A site that mixes aromatic and aliphatic side chains with threonines, amides and lysines poses an awkward chemical problem: a binder has to cover greasy surface without stranding polar groups away from water. This series explored such a site on a YokE-like PH domain-containing protein from Corallococcus, using an 87-residue minibinder. All structures and binding effects described here were computed, not measured.

Target sequence: MTALSAESRLRRLLRVFSQTGGEGQWTRPFDNLPVETRAYLLERAALAADELPVLAFFRGPEQWVLVSTERILLSQEHGFRSIPWRDLENATTDTAHVQAAGSKLSLSRLRLQLRDAADLEVDVEPGPPFFGLWNVLKTLAVLRRE

Starting binder, the first working design: MSEARVEQIEELLGEAAADLAEHAQDPFDMYVRSYVDFWLEAIAFMLAEEARKDPNDADLQRHQAAYAELRRQRAELLRRNGLPPSN

Structure prediction before any mutation:
Amino acid sequence: MTALSAESRLRRLLRVFSQTGGEGQWTRPFDNLPVETRAYLLERAALAADELPVLAFFRGPEQWVLVSTERILLSQEHGFRSIPWRDLENATTDTAHVQAAGSKLSLSRLRLQLRDAADLEVDVEPGPPFFGLWNVLKTLAVLRRE
Amino acid sequence: MSEARVEQIEELLGEAAADLAEHAQDPFDMYVRSYVDFWLEAIAFMLAEEARKDPNDADLQRHQAAYAELRRQRAELLRRNGLPPSN
Repeated sequence: MTALSAESRLRRLLRVFSQTGGEGQWTRPFDNLPVETRAYLLERAALAADELPVLAFFRGPEQWVLVSTERILLSQEHGFRSIPWRDLENATTDTAHVQAAGSKLSLSRLRLQLRDAADLEVDVEPGPPFFGLWNVLKTLAVLRRE
Repeated sequence: MSEARVEQIEELLGEAAADLAEHAQDPFDMYVRSYVDFWLEAIAFMLAEEARKDPNDADLQRHQAAYAELRRQRAELLRRNGLPPSN
């Protein structure tokens, strides 16, 4: 089986995002983010030479998620984390968060199940972007399971 | 299974059924499809956890049957409309 290039992985993930959810106010394909947001994220992420940014949720310096072709990077209440795709086992939520939200379009919290680590809760943009990001994370978990 | 967990799973089964009915009215709407897929995966996760605790629980078996019926209905909807299958 031939490994996909970073560009091919980027195109595949963006297709998943657009077909299953789509852009929101704070969640966009990386190239559609404001120039200052892109610069900020690239400085914080310190991506490898052959690593491409794919999409991001960005609401502020302590509230963002960046998906790259190699990993998930985030800054949330619990600080900065960098999670290689191979460490992502699943993305989900539980019924307590669903009931508290009151509707599916108000869901804003994903639970990342990680290999050999505690689950990580991540706040993201509600609405179509929530489902788009969820589907991208599910695709990552499938693609990198080896 | 606690009464609280039974009610939680039944509520999710209801949400999934409602969104699947909406999906049937607009089979090519990818947002509605994402909602159905999300609910069914959440339900599958909860059922798997409860099955590890007590696979012979009567409420669990009833919920597994309801879940299986929703999956069958989704598969038929997707097949009928020439759409790719879901997991």

## Met30His

Met30His, in the binder's second helix, left predicted binding to the target essentially unchanged. Neither the starting design nor the mutant could be placed on the target with confidence, so there were no reliable contacts to compare. Met30 stayed.

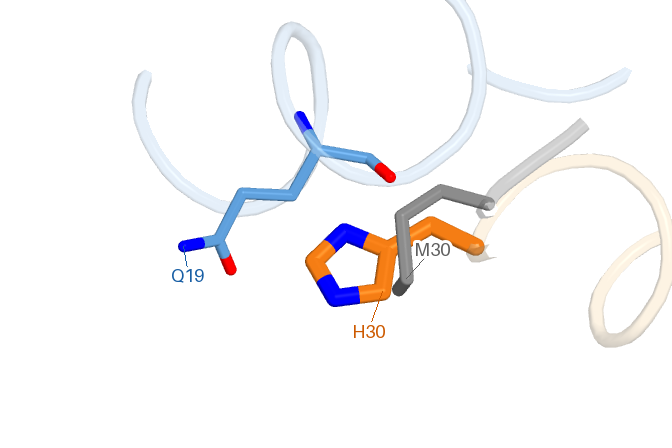
Met30His near target Gln19, with the old side chain in gray, the new one in orange and target residues in blue. The close-ups each come from a single predicted structure, whose polar contacts are dashed; the text goes by what most predictions agree on, which may be fewer bonds.

## Phe38Tyr

Against the working design, Phe38Tyr in helix 2 was predicted to make a poorer binder. The change added a hydroxyl to the ring, but neither version had a dependable binding mode, so contacts could not explain the loss. Phe38 was kept.

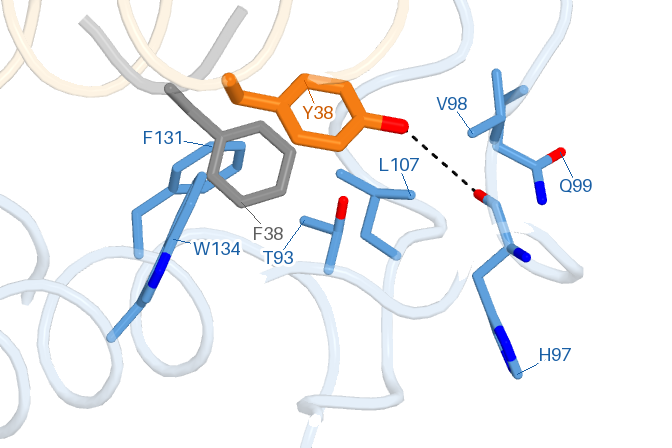
Phe38Tyr with target residues including Thr93, Val98, Leu107, Phe131 and Trp134.

## Tyr31Arg

The Tyr31Arg mutant looked like a large improvement in predicted binding. Where the tyrosine version had no clear placement, this one settled onto the target, with Arg31 of helix 2 against target Thr20. A flexible polar side chain may have suited this polar stretch better than a rigid, bulky ring. The mutant became the working design.

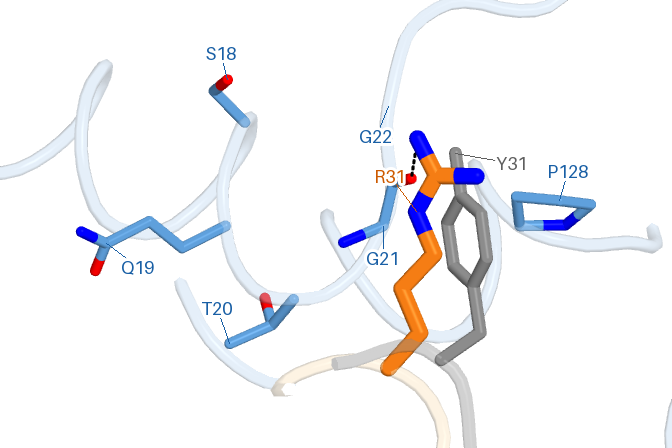
Tyr31Arg with target Ser18, Gln19, Thr20, Gly21, Gly22 and Pro128.

## Gln8Glu

In mutant Gln8Glu, modelled target binding was preserved. Both side chains reached from helix 1 to rest against target Gln99. They are nearly identical in shape, and the added negative charge apparently mattered little beside a neutral amide. The working design retained Gln8.

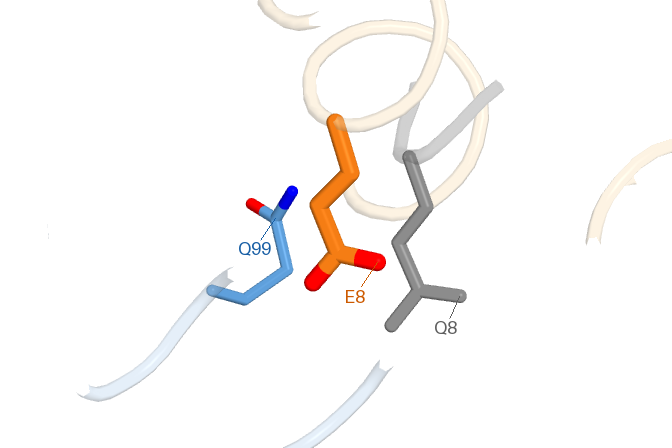
Gln8Glu beside target Gln99.

## Phe38Leu

With the working design as the baseline, Phe38Leu kept predicted affinity about level. Phe38 had nestled among target Thr93, Leu107, Phe130, Phe131 and Trp134. Leucine reached all but Phe130, and binder Phe45 also lost its contact with target Thr92. A smaller hydrophobic side chain seemed adequate in this background, but it offered no gain and was not adopted.

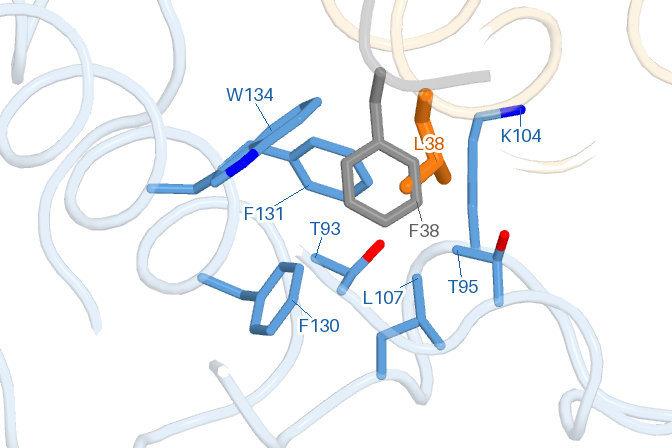
Phe38Leu with target residues including Thr93, Leu107, Phe130, Phe131 and Trp134.

## Tyr35Val

Tyr35Val greatly weakened predicted binding to the target. Tyr35, in helix 2, had lain against target Lys104, Leu105 and Phe131, whereas the mutant could no longer be placed reliably. Valine was probably too short to cover that surface, and its branching close to the backbone is also unfavorable in a helix. Tyr35 stayed.

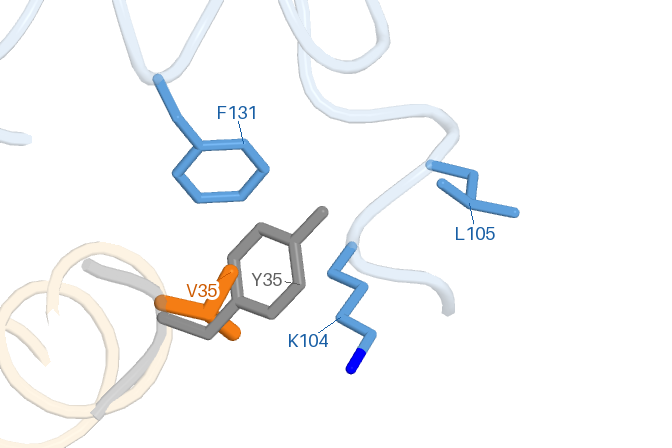
Tyr35Val with target Lys104, Leu105 and Phe131.

## Phe45Gln

Compared with the working design, Phe45Gln was predicted to give a better binder. The helix 2 phenylalanine had leaned on target Thr92, while glutamine only grazed Thr92 and Thr93. Elsewhere, binder Gln8 gained a hydrogen bond to target Gln99. An amide may have been a better neighbor for the threonine hydroxyls, or removing the ring may have let the binder sit more comfortably. Gln45 was carried forward with Arg31.

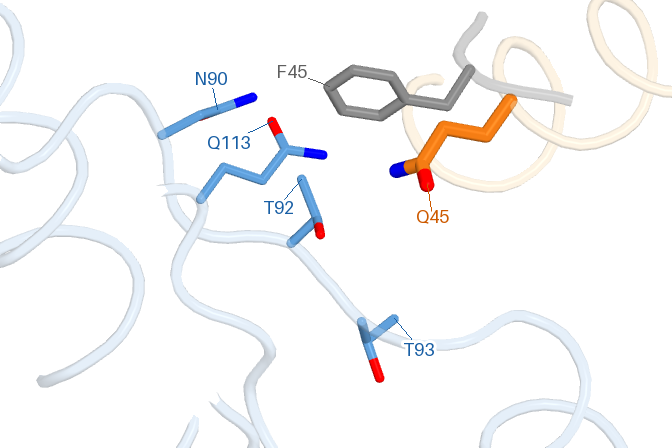
Phe45Gln with target Asn90, Thr92, Thr93 and Gln113.

## Ala42Ile

The Ala42Ile mutant looked like an improvement in the predictions. Alanine, in helix 2, had scarcely reached target Thr95. Isoleucine fitted against target Thr93 and Val98, although binder Phe38 gave up its own contact with Val98. The larger hydrophobic side chain probably filled space that alanine had left open. Ile42 joined the working design.

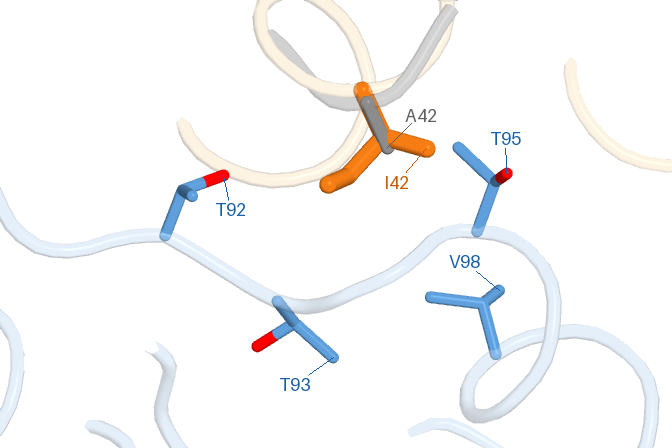
Ala42Ile with target Thr92, Thr93, Thr95 and Val98.

## Phe38Leu alongside Ile42 and Gln45

When Phe38Leu was made in the updated working design, predicted target binding was diminished. Leucine held on to target Phe131 and Trp134 but lost the ring's contacts with Thr93, Leu107 and Phe130, and binder Leu12 came away from target Val98. The same change had been neutral earlier, which suggested that leucine's fit depended on the binder residues around it. Phe38 remained.

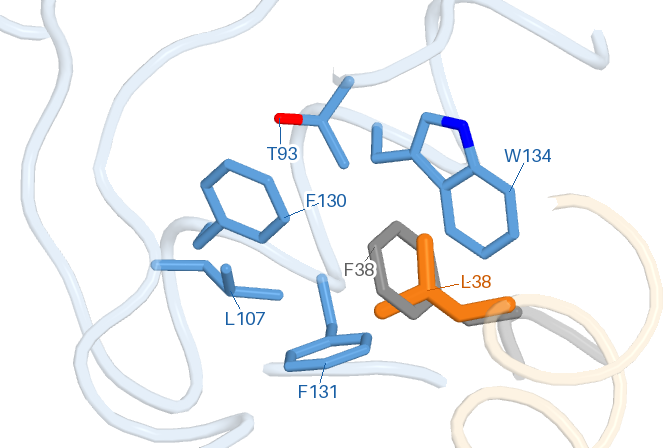
Phe38Leu with target Thr93, Leu107, Phe130, Phe131 and Trp134.

## Asp19Tyr

Relative to the working design, Asp19Tyr sharply lowered computed affinity for the target. Asp19, in helix 1, had formed a salt bridge with target Lys104, and the mutant had no trustworthy bound arrangement. A neutral ring cannot replace that charge pairing, and its bulk may have added to the cost. The change was dropped.

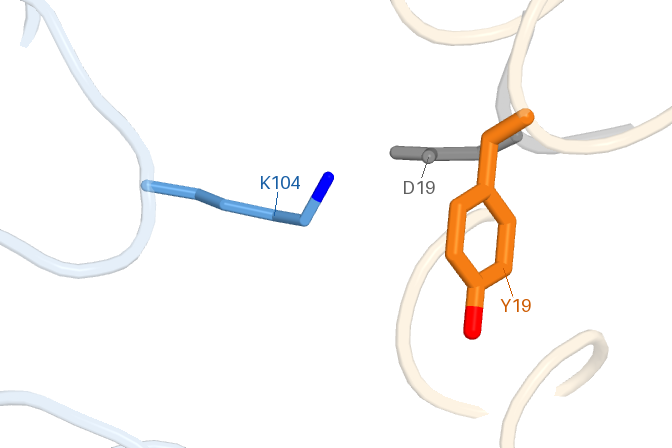
Asp19Tyr near target Lys104, with the mutant laid onto the earlier design's pose.

## Ile42Glu

Ile42Glu severely weakened modelled binding. Glutamate traded isoleucine's packing against target Thr93 and Val98 for hydrogen bonds to Thr92 and Thr93, including the Thr93 backbone. Binder Leu12 also lost touch with target Val98. The new bonds probably could not repay the lost hydrophobic contact and the cost of drawing a carboxylate out of water. Ile42 was kept.

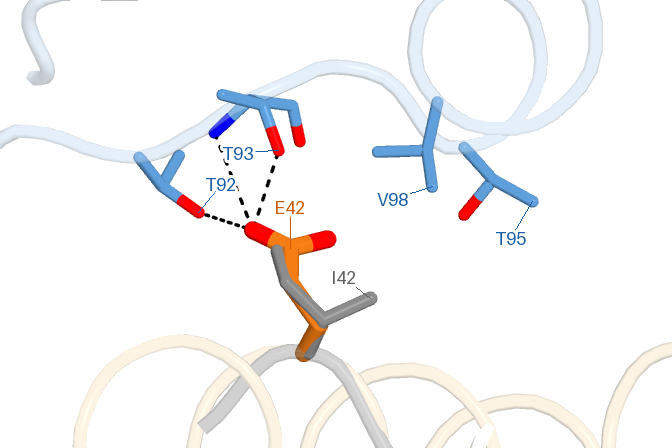
Ile42Glu with target Thr92, Thr93, Thr95 and Val98.

## Phe38Trp

Against the working design, Phe38Trp was predicted to yield a poorer binder. Tryptophan kept the contacts with target Thr93, Leu107, Phe131 and Trp134, reached Val98 and hydrogen-bonded to Thr93. However, it lost target Phe130, and binder Trp39 no longer lay against target Val98. Together with the tyrosine and leucine mutants, this suggested that phenylalanine's shape mattered more than added bulk or hydrogen bonding. Phe38 stayed.

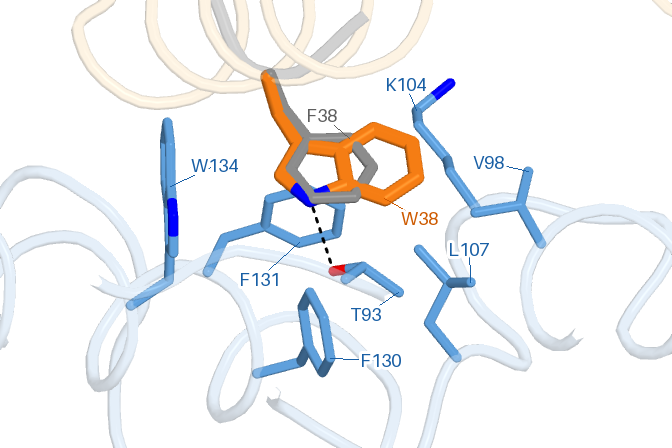
Phe38Trp with target Thr93, Val98, Lys104, Leu107, Phe130, Phe131 and Trp134.

## Arg31Lys

The Arg31Lys mutant looked like a wash for predicted binding. In the working design, Arg31 rested on target Thr20 and hydrogen-bonded to the backbone of Ser18 and Gly21. Lysine lay against Thr20 and Gly21 without those bonds, so they appeared to add little net benefit. Arg31 was retained.

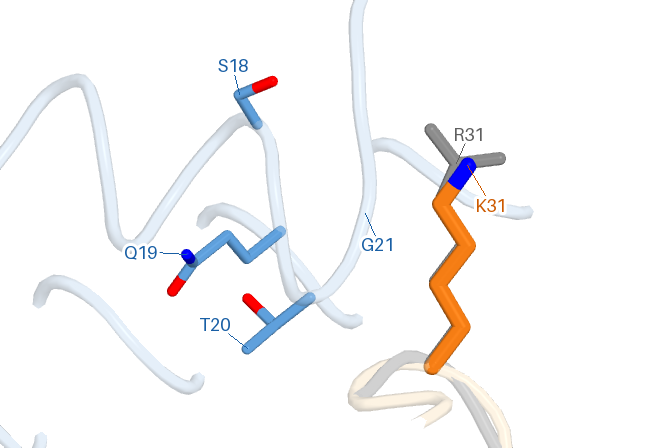
Arg31Lys with target Ser18, Gln19, Thr20 and Gly21.

## Glu49Ser

Mutant Glu49Ser preserved the working design's computed binding. The helix 2 glutamate had only brushed target Thr95, and serine made no consistent contact with the target. The position seemed peripheral enough to lose both length and charge without consequence. The change was not carried forward.

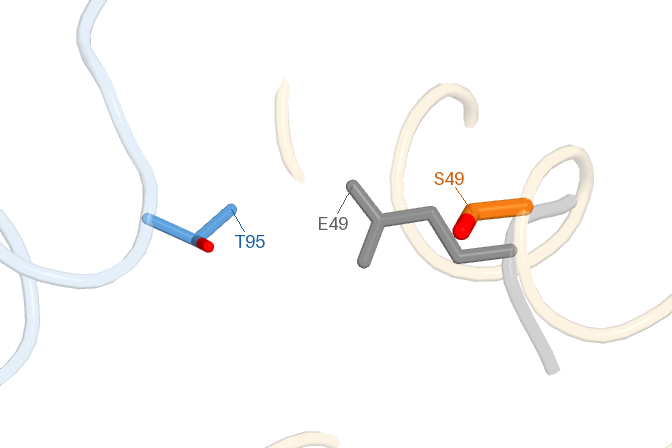
Glu49Ser near target Thr95.

## Met46Leu

Met46Leu, in helix 2, kept predicted affinity at about the working design's level. Leucine sat against target Thr95 as methionine had, so either hydrophobic side chain seemed to serve. Binder Leu12 lost its contact with target Val98 here too, a reason not to blame that loss alone for the earlier setbacks. Met46 remained.

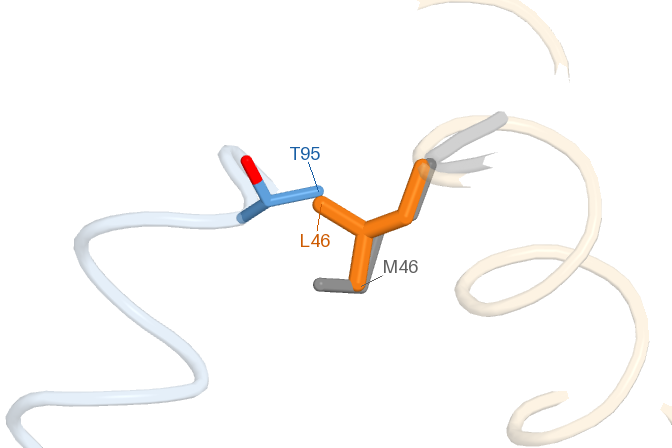
Met46Leu beside target Thr95.

## Gln8Met

Gln8Met left modelled binding to the target much as it was. Methionine gave up glutamine's hydrogen bond to target Gln99 but still lay against that residue, and it also reached Thr95 and Val98. The broader packing may have offset the missing bond. The working design kept Gln8.

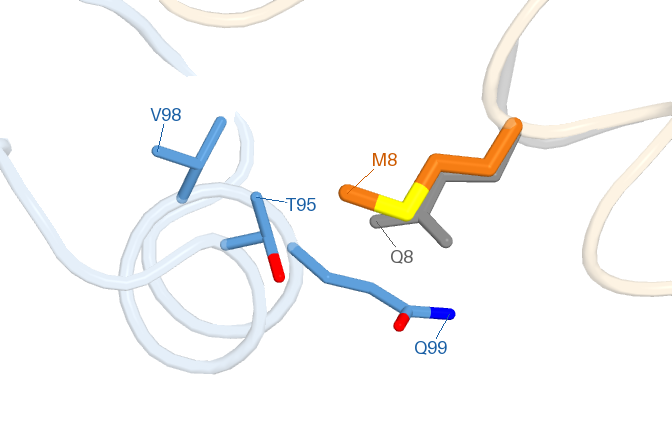
Gln8Met with target Thr95, Val98 and Gln99.

## Trp39Gln

Set against the working design, Trp39Gln was predicted to be a poorer binder. The helix 2 tryptophan had spanned target Val98 and Lys104, whereas glutamine made only glancing contact with Lys104. Binder Glu49 gained a hydrogen bond to target Thr95, but this apparently did not make up for losing the broad face of the indole ring. Trp39 was kept.

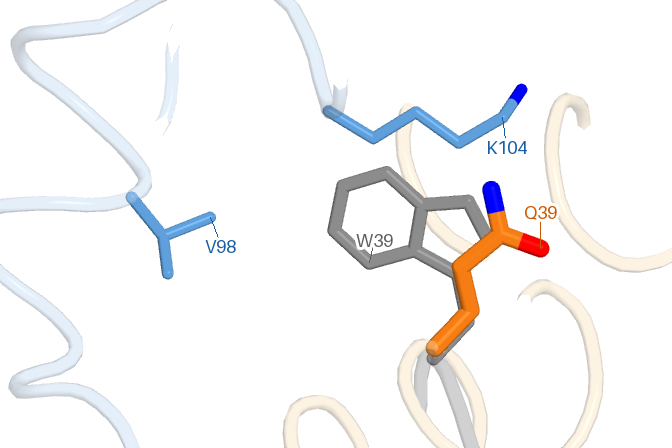
Trp39Gln with target Val98 and Lys104.

## Arg31Gln

In the predictions, the Arg31Gln mutant looked about even with the working design. Glutamine stayed against target Thr20 but lacked arginine's hydrogen bonds to the Ser18 and Gly21 backbone. Since it is neutral, positive charge also seemed dispensable here. What arginine, lysine and glutamine shared was a flexible, polar-tipped chain that could lie along Thr20. Arg31 stayed.

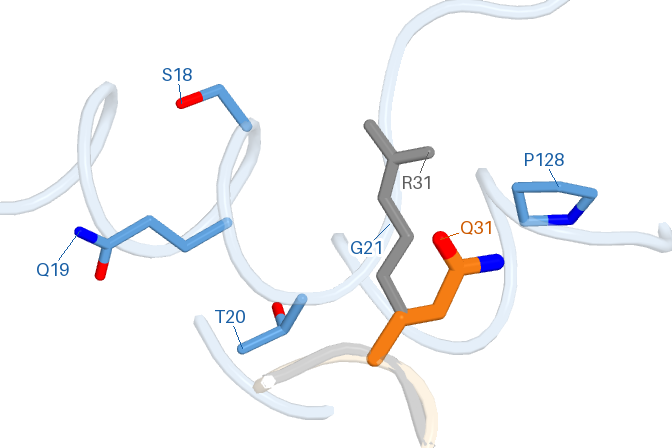
Arg31Gln with target Ser18, Gln19, Thr20, Gly21 and Pro128.

## What the predictions favored

The best design overall carried Tyr31Arg, Ala42Ile and Phe45Gln. It was predicted to bind far better than the start, and its interface was modelled with confidence.

Final binder sequence: MSEARVEQIEELLGEAAADLAEHAQDPFDMRVRSYVDFWLEIIAQMLAEEARKDPNDADLQRHQAAYAELRRQRAELLRRNGLPPSN

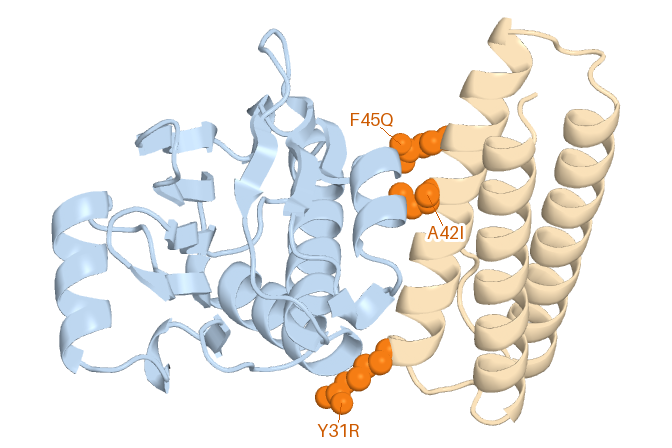
The whole final complex, with the target in pale blue, the binder in pale orange and the side chains that differ from the start as orange spheres.

Helix 2 carried most of the modelled interface, and the predictions favored large hydrophobic side chains at its center. Binder Phe38 met target Thr93, Leu107, Phe130, Phe131 and Trp134. Around it, binder Tyr35 covered target Lys104 and Phe131, binder Trp39 covered target Val98 and Lys104, and binder Ile42 fitted against target Thr93 and Val98.

Outside that core, the predictions favored an aspartate at binder position 19 to pair with target Lys104, and a flexible polar residue at 31, whether arginine, lysine or glutamine. At 45 they favored glutamine, which hydrogen-bonded to target Thr92 in the final model. Binder Ser34 hydrogen-bonded to target Asn135 and binder Glu41 formed a salt bridge with target Lys138, but neither was varied, so their importance remained untested. Binder positions 8, 46 and 49 tolerated the changes tried.

The predictions argued against trading the binder's rings at 35 and 39 for smaller side chains, and against tyrosine at 19 or 31 and phenylalanine at 45. At 42, alanine seemed too small, and glutamate was far worse than isoleucine despite its hydrogen bonds. At 38, they favored keeping phenylalanine and avoiding tyrosine, tryptophan and, once Ile42 and Gln45 were present, leucine.